Side-chain swaps in a minibinder against a DUF3106 domain protein

Our target is a DUF3106 domain-containing protein from Pseudomonadota.

Target sequence: MTIRLSLLSLPLLLACTAPAYAQQPPLPEWDQLTPAQRETLIAPMRDRWNASPGHRQRMYDHARSWQQMSPEQRSQARRGMHRFQNMSPQQQREARALFAKMRTMDKAQRQELREQWHRMTPEQRRQWLEANPAD

The site is mostly helical, with hydrophobic side chains set among many arginines. Facing it is an 87-residue minibinder.

Starting binder: SEEEDKDHINFALMFIILFYALSMQEGYKFSDNDVEILIEILEDALEKVKSFSKEQRRQIKEIIEKLKKNPSSLNYYLELLIAIVSQ

Predicted structure:
């Protein structure tokens, strides 16, 4: 007779409490953040700046550009960048292939290619891409 | 026509966005010829797109002139071009 008493252990609930962020009021404007919150926001940018000297001019140029844009322009830039993230792999390949091809052409040839492209159907553009890969 | 405008706008945006993506790659540099390719696409859009507002046209022309004078300034203008052309 070998009866082991059954499991009477309370299950250890890993109570993944919802992150506090899901039930807190929205974070305030910059001037009302704590110094620790501001440091949390700044630190990744500072660390990238220090770690990648070759990116500094590009990072600075983008920051300057953003600062000079109106709130409406910033909103439109965000929407345009989101559109990039949603470009199909096909469209991304088309852009790269066209750019690669145009780099080998003079101004008149590039103009003719643009005119031809605009006359193409989507299927003709797909066939063009198969004949003109980026690589 | 409205479809022709959209096609030309989308073409210009496709290249501006490609250039933006390339600009984010570590070590990537645009040649003067690359900048000229983008300028030509912007000039073509100015000619072909009827729906651009007077202010959009003014801003695009101004950026083109800045790029012609200093092609290395391209990275500064890419986000602004996205904003202007995508209005």
């Amino acid at each position: 007779m070998t009866i082991r008493l059954s499991l009477l252990s309370l299950p250890l609930l890993l109570a993944c409490t919802a992150p506090a962020y899901a039930q807190q009021p929205p974070l305030p404007e910059w001037d009302q953040l704590t110094p620790a919150q501001r440091e949390t926001l700044i630190a990744p940018m500072r660390d990238r700046w220090n770690a990648s000297p070759g990116h500094r001019q590009r990072m600075y140029d983008h920051a300057r550009s953003w600062q000079q844009m109106s709130p409406e322009q910033r909103s439109q830039a965000r929407r345009g960048m989101h559109r990039f993230q949603n470009m199909s792999p096909q469209q991304q390949r088309e852009a790269r292939a066209l750019f690669a091809k145009m780099r080998t052409m003079d101004k008149a040839q590039r103009q003719e290619l643009r005119e031809q492209w605009h006359r193409m159907t989507p299927e003709q553009r797909r066939q063009w891409l198969e004949a003109n890969p980026a690589d | 026509s409205e479809e022709e405008d959209k096609d030309h706008i989308n073409f210009a945006l496709m290249f501006i966005i490609l250039f933006y993506a390339l600009s984010m790659q570590e070590g990537y540099k645009f040649s003067d010829n690359d900048v000229e390719i983008l300028i030509e696409i912007l000039e073509d859009a100015l000619e072909k797109v009827k729906s651009f507002s007077k202010e959009q046209r003014r801003q695009i022309k101004e950026i083109i002139e800045k790029l012609k004078k200093n092609p290395s300034s391209l990275n500064y203008y890419l986000e602004l071009l996205i904003a202007i052309v995508s209005q």

The binder's helix 1 lies along target F84, A95, L98 and F99. Helix 2 brings acidic residues to target R103, R110 and R114, and helix 4 meets the target from R64 to M81.

Every structure and outcome here is computed, and none is measured. At each step a script swaps one or more binder residues, and we compare the result with the reference, the best design so far, beginning with the starting binder.

1. As a result of F11M, E36D and Q87N, predicted affinity holds. In helix 1, methionine keeps the phenylalanine's contacts with target R114, W117 and H118 but loses L98, so the ring seems dispensable. Binder D36 remains marginal to target R110, and N87 keeps the hydrogen bond to target Q76. The reference stands.

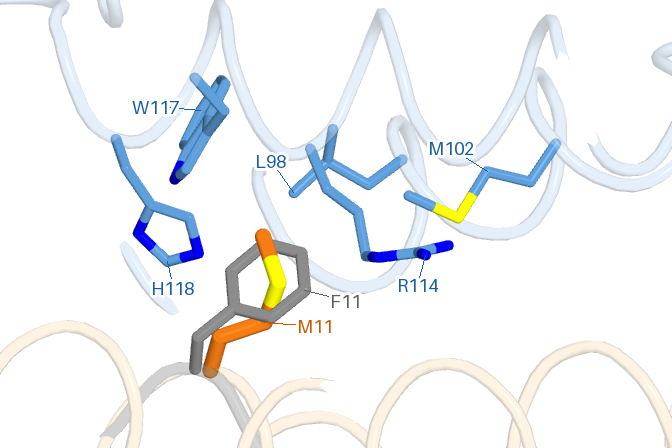
F11M beside target L98, M102, R114, W117 and H118, with the old side chain gray, the new one orange and target residues blue. Only one of the repeated predictions is pictured each time, with dashes for its possible hydrogen bonds; the discussion ignores those that don't recur across predictions.

2. The way I see it, M24S with E40R and Y76V is a non-event for predicted binding. Binder position 24 is peripheral either way. Arginine at 40 gives up the salt bridges to target R110 and R114, as a charge reversal would suggest. Valine at 76 shifts toward target D61 and keeps the backbone hydrogen bond to S65. Binder N33 picks up a hydrogen bond to target R110, which may offset the losses.

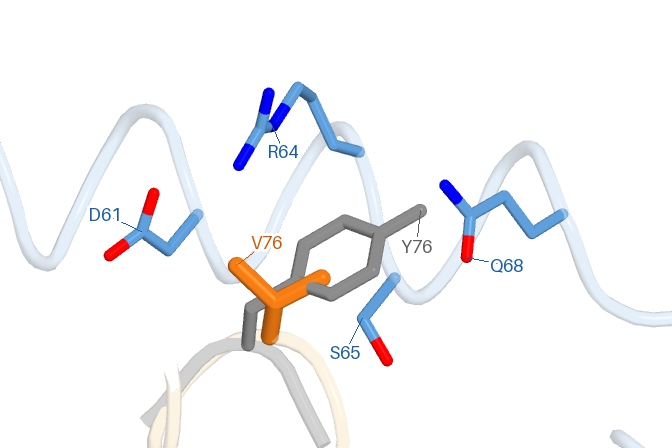
Y76V with target D61, R64, S65 and Q68.

3. Under the Y28F variant, the modelled interaction is unaffected. Removing the hydroxyl from this binder loop residue removes its hydrogen bond to target R103, and the ring only grazes the target. That bond appears to contribute little.

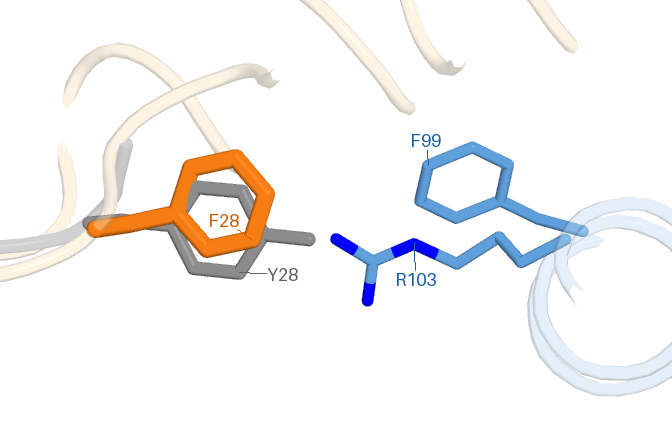
Y28F near target F99 and R103.

4. Together, L22V, I41Q and E79D leave the binder's predicted hold as it was. The shorter valine no longer reaches target F99. Glutamine at 41 meets target M102 and hydrogen-bonds to R114, while binder E40 loses its bridge to that arginine. In helix 4, aspartate gives up target M81 but hydrogen-bonds to H62 and W66. Gains and losses may be cancelling.

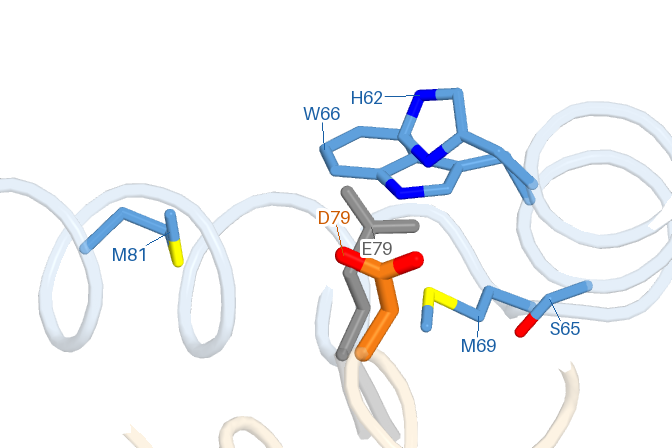
E79D among target H62, S65, W66, M69 and M81.

5. With Q25F, D34G and N75S, predicted affinity stays where it was. The binder loop loses a backbone hydrogen bond to target R58, and glycine in helix 2 cannot keep the salt bridge to target R103. Serine at 75 engages target R58 and makes a backbone hydrogen bond to H62. In this combination, then, the R103 bridge looks expendable.

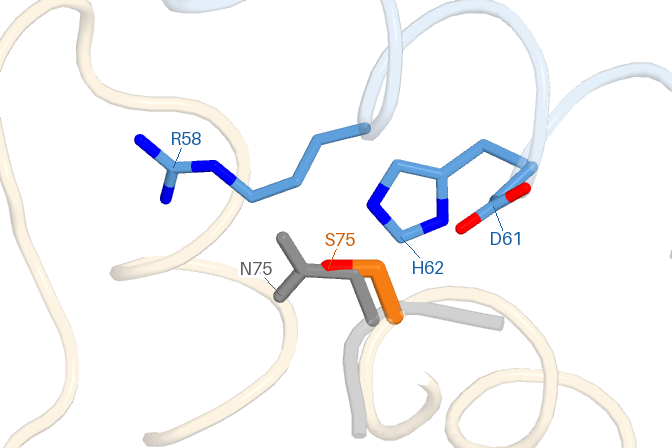
N75S beside target R58, D61 and H62.

6. Incorporating F15L, L18F and Q25E is not expected to alter affinity. Leucine at 15 withdraws from target L98, F99 and M102 to rest on A95, while phenylalanine at 18 keeps the same target neighbours, A95, R96 and F99. Binder E25 has no lasting contact. This patch seems to accept hydrophobic side chains of different shapes.

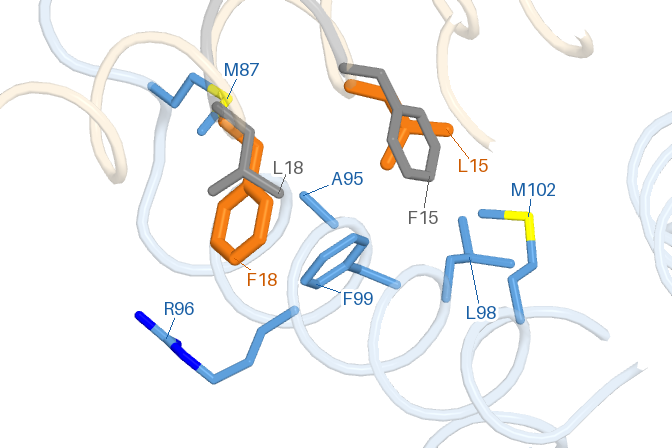
L18F and F15L with target M87, A95, R96, L98, F99 and M102.

7. As a result of D44E, computed affinity is about unchanged. The longer acid in helix 2 keeps the salt bridge to target R114, lies against that arginine and reaches H118 with a hydrogen bond. The richer contacts do not explain the level outcome.

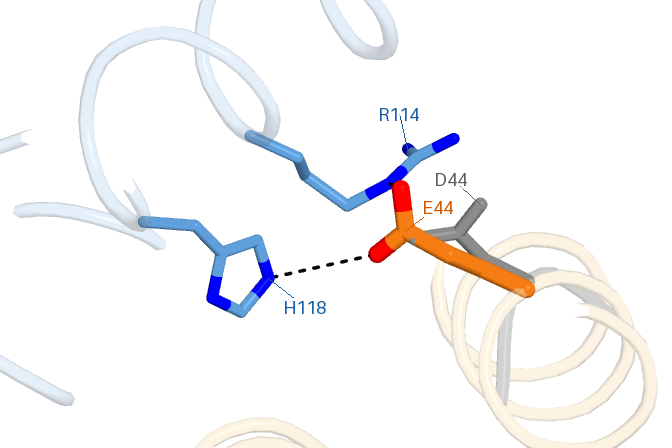
D44E with target R114 and H118.

8. I read M14S as making no real difference to predicted binding. The binder's methionine rests against target A95, whereas the small, polar serine only brushes A95 and M87. Binder Q87 also loses its hydrogen bond to target Q76. Neither contact seems essential.

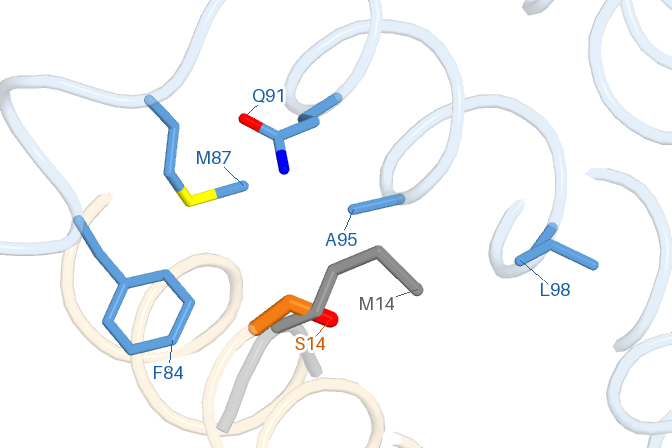
M14S near target F84, M87, Q91, A95 and L98.

9. Under S86A, the interaction is predicted to be unaffected. The serine at the end of helix 4 hydrogen-bonds to the backbone of target Q76, which alanine's methyl group cannot do. At the edge of an interface, such a bond may be worth little more than one to water.

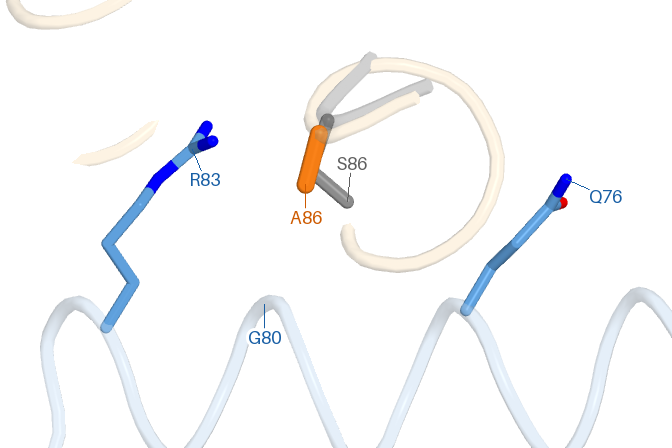
S86A beside target Q76, G80 and R83.

10. I41V leaves the modelled grip on the target much the same. Both of these branched side chains in helix 2 only skim target R114, so trimming a carbon probably takes little away.

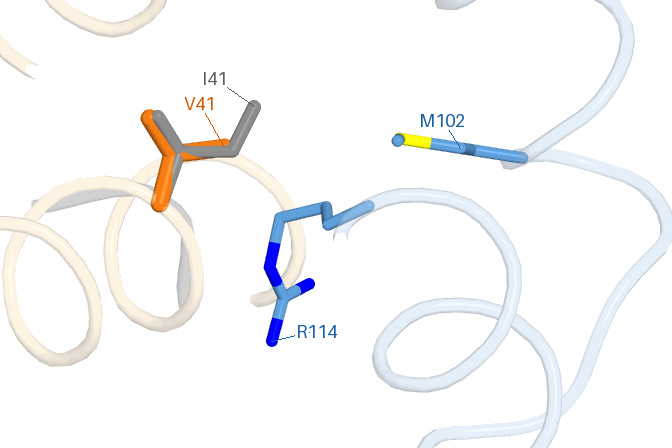
I41V near target M102 and R114.

11. With L80Q, the binder's expected affinity stays level. Leucine in helix 4 lies against target M69 and Q73. Glutamine keeps M69, lets go of Q73 and hydrogen-bonds to S65. This looks like an even trade of nonpolar contact for polar.

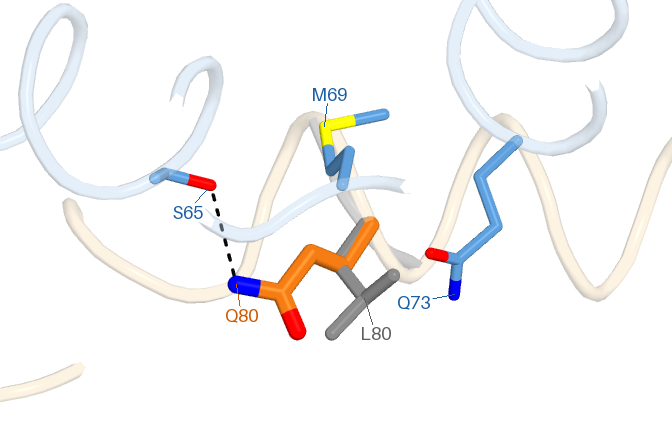
L80Q with target S65, M69 and Q73.

12. Incorporating I17V, D44E and Y76E does not shift predicted affinity. Valine still reaches target F84, and binder E44 repeats its contacts from step 7. Glutamate at 76 keeps the backbone hydrogen bond to target S65 but sits near target D61, a like charge. Any repulsion is apparently small or offset, and we still have the starting binder as our reference.

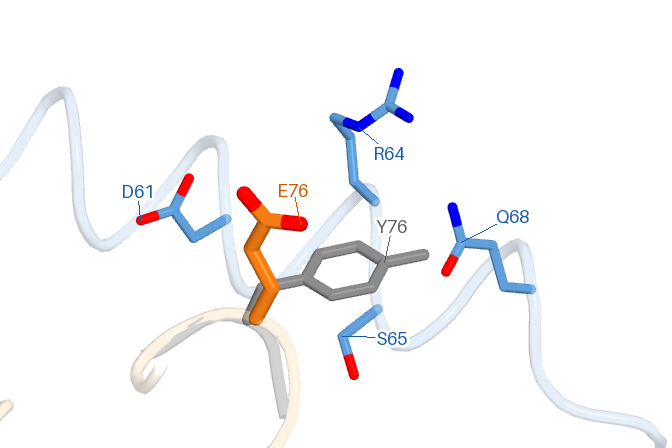
Y76E with target D61, R64, S65 and Q68.

13. As a result of L22Y, predicted affinity holds steady. Tyrosine takes over the leucine's contact with target F99 and finds no new partner for its extra bulk. Elsewhere, binder D7 loses its salt bridge to target R125, and binder Q87 its hydrogen bond to target Q76.

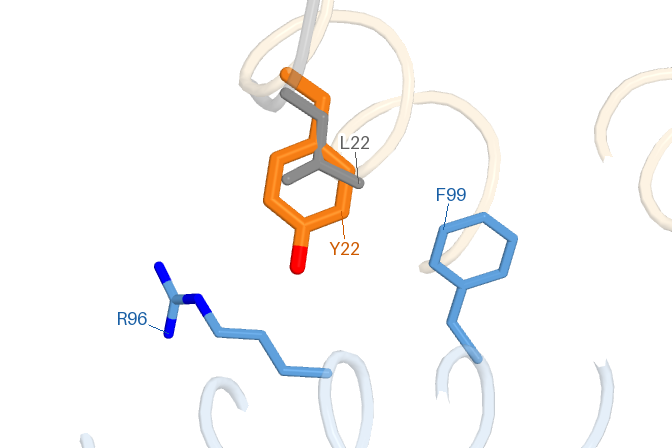
L22Y beside target R96 and F99.

14. The way I see it, F15M with A21L and E79L is a gain for predicted binding. Methionine at 15 keeps target F99 and trades L98 and M102 for A95. Leucine at 21 reaches target F84, where alanine had no steady contact. Leucine at 79 replaces a charged group beside target W66, giving up M81 and adding S65 and M69. Binder L13 also meets target R83, though binder Y76 loses its backbone hydrogen bond to target S65.

Better burial of hydrophobic surface is a plausible cause, but no swap is tested alone, so none gets the credit. We carry all three into the new reference.

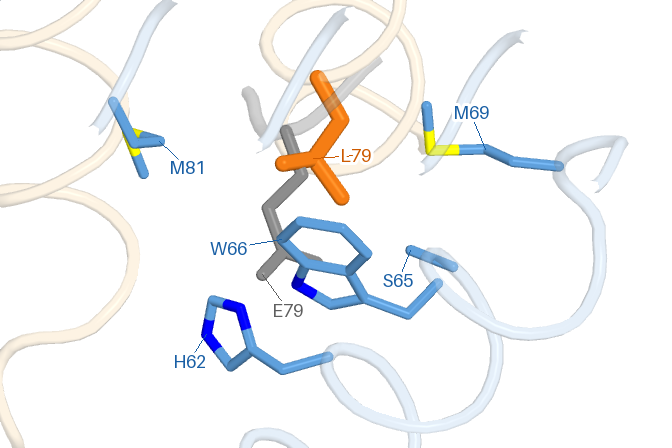
E79L among target H62, S65, W66, M69 and M81.

15. Under the F11I, E26Y and E40F variant, the computed interaction is about as favourable as in that reference. Isoleucine keeps target R114 and W117 but loses L98 and H118, and the loop tyrosine gives up target S52 and H55. Phenylalanine at 40 exchanges salt bridges for contact with target M102, R110, Q111 and R114. Arginine's long stem can support a ring, which may make up for the lost charge pairing.

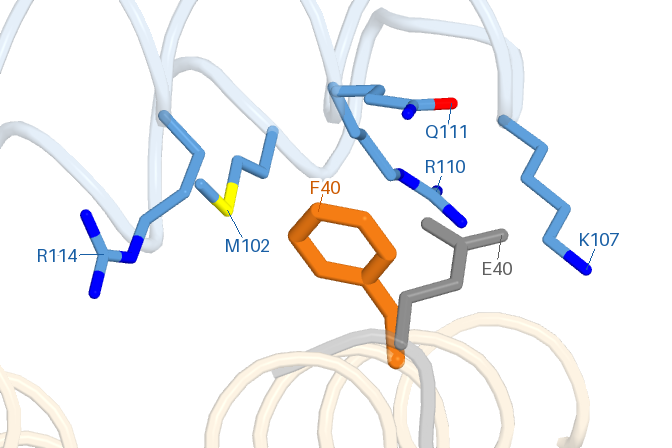
E40F with target M102, K107, R110, Q111 and R114.

16. D7R leaves the predicted hold neither tighter nor looser. Near the start of helix 1, aspartate hydrogen-bonds to target H118 and pairs with R125, and arginine does neither. A salt bridge appears between binder K48 and target E115, and might compensate.

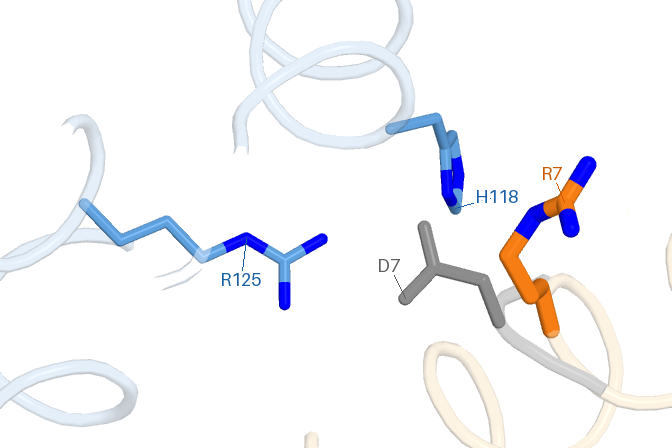
D7R near target H118 and R125.

17. With N33K, modelled affinity stays put. Asparagine in helix 2 hardly meets the target, whereas lysine lies along target R103 and hydrogen-bonds to the backbone of R103 and M105. It also brings a positive charge close to target R110, which may cancel the benefit.

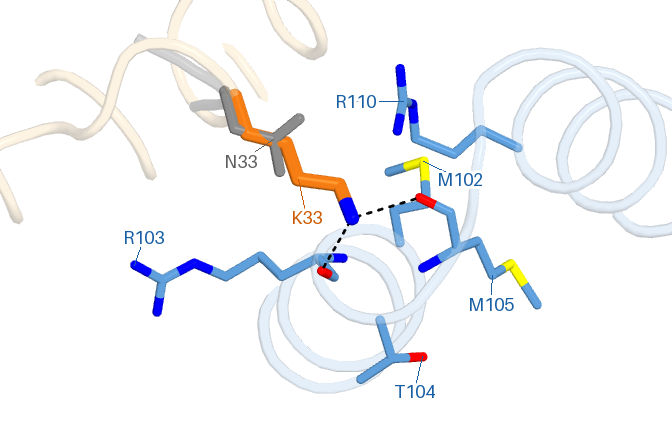
N33K with target M102, R103, T104, M105 and R110.

18. Incorporating D7E makes no appreciable difference to expected affinity. Glutamate preserves the salt bridge to target R125 but drops the hydrogen bond to H118. Taken with step 16, this suggests that charge and length matter little at this binder position.

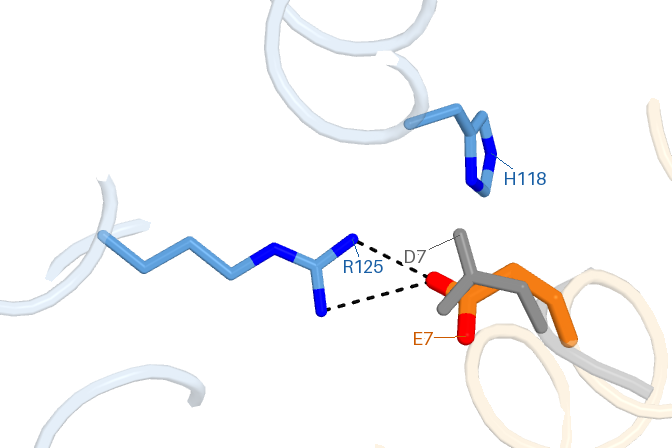
D7E near target H118 and R125.

19. As a result of L80F, predicted affinity increases. In the current reference, the leucine only grazes target M69 and Q73. The larger ring settles against both, and against S65 and Q68 as well. Nearby, binder Y76 regains target R64 and binder N75 moves from target H62 to R58, while binder S23 gains a hydrogen bond to H62.

This swap stands alone, so it earns the credit, probably by filling space that leucine leaves open. Glutamine here changed little in step 11, although on the starting background. We keep F80.

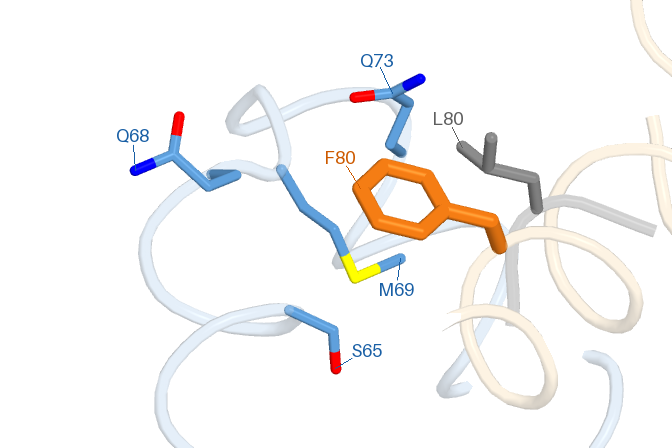
L80F with target S65, Q68, M69 and Q73.

The best design overall carries F15M, A21L, E79L and L80F. It is predicted to bind better than the starting binder, with a confidently modelled interface.

Final binder: SEEEDKDHINFALMMIILFYLLSMQEGYKFSDNDVEILIEILEDALEKVKSFSKEQRRQIKEIIEKLKKNPSSLNYYLLFLIAIVSQ

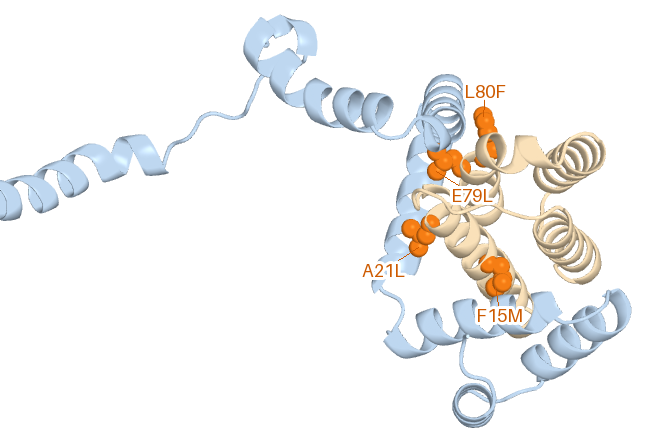
The whole final complex, with the target pale blue, the binder pale orange and the side chains that differ from the start as orange spheres.

So what does this target want? The predictions favour broad hydrophobic coverage. On helix 4, that means an aromatic ring at binder position 80, against target S65, Q68, M69 and Q73, with leucine beside it at 79. On helix 1, it means nonpolar side chains at 11, 15, 17, 18, 21 and 22, running from target W117 past A95 and F99 to F84. Several of these accept different shapes, and the support for M15, L21 and L79 applies only to the trio. Binder F19, Y20, I37, I82 and A83 also carry the interface, but are never swapped.

Acids at binder positions 7, 34, 40 and 44 complement the target's arginines, yet the variants that remove an acid at 7, 34 or 40 are predicted to bind about as well. No step comes out clearly worse, so the cautions are mild. Avoid counting on an extra peripheral hydrogen bond, or on bulk that reaches no new surface. Be wary of like charges, such as an acid near target D61 or a lysine near target R110, since neither variant brings a predicted gain. The models favour side chains that reach and cover more of the target, especially around its M69.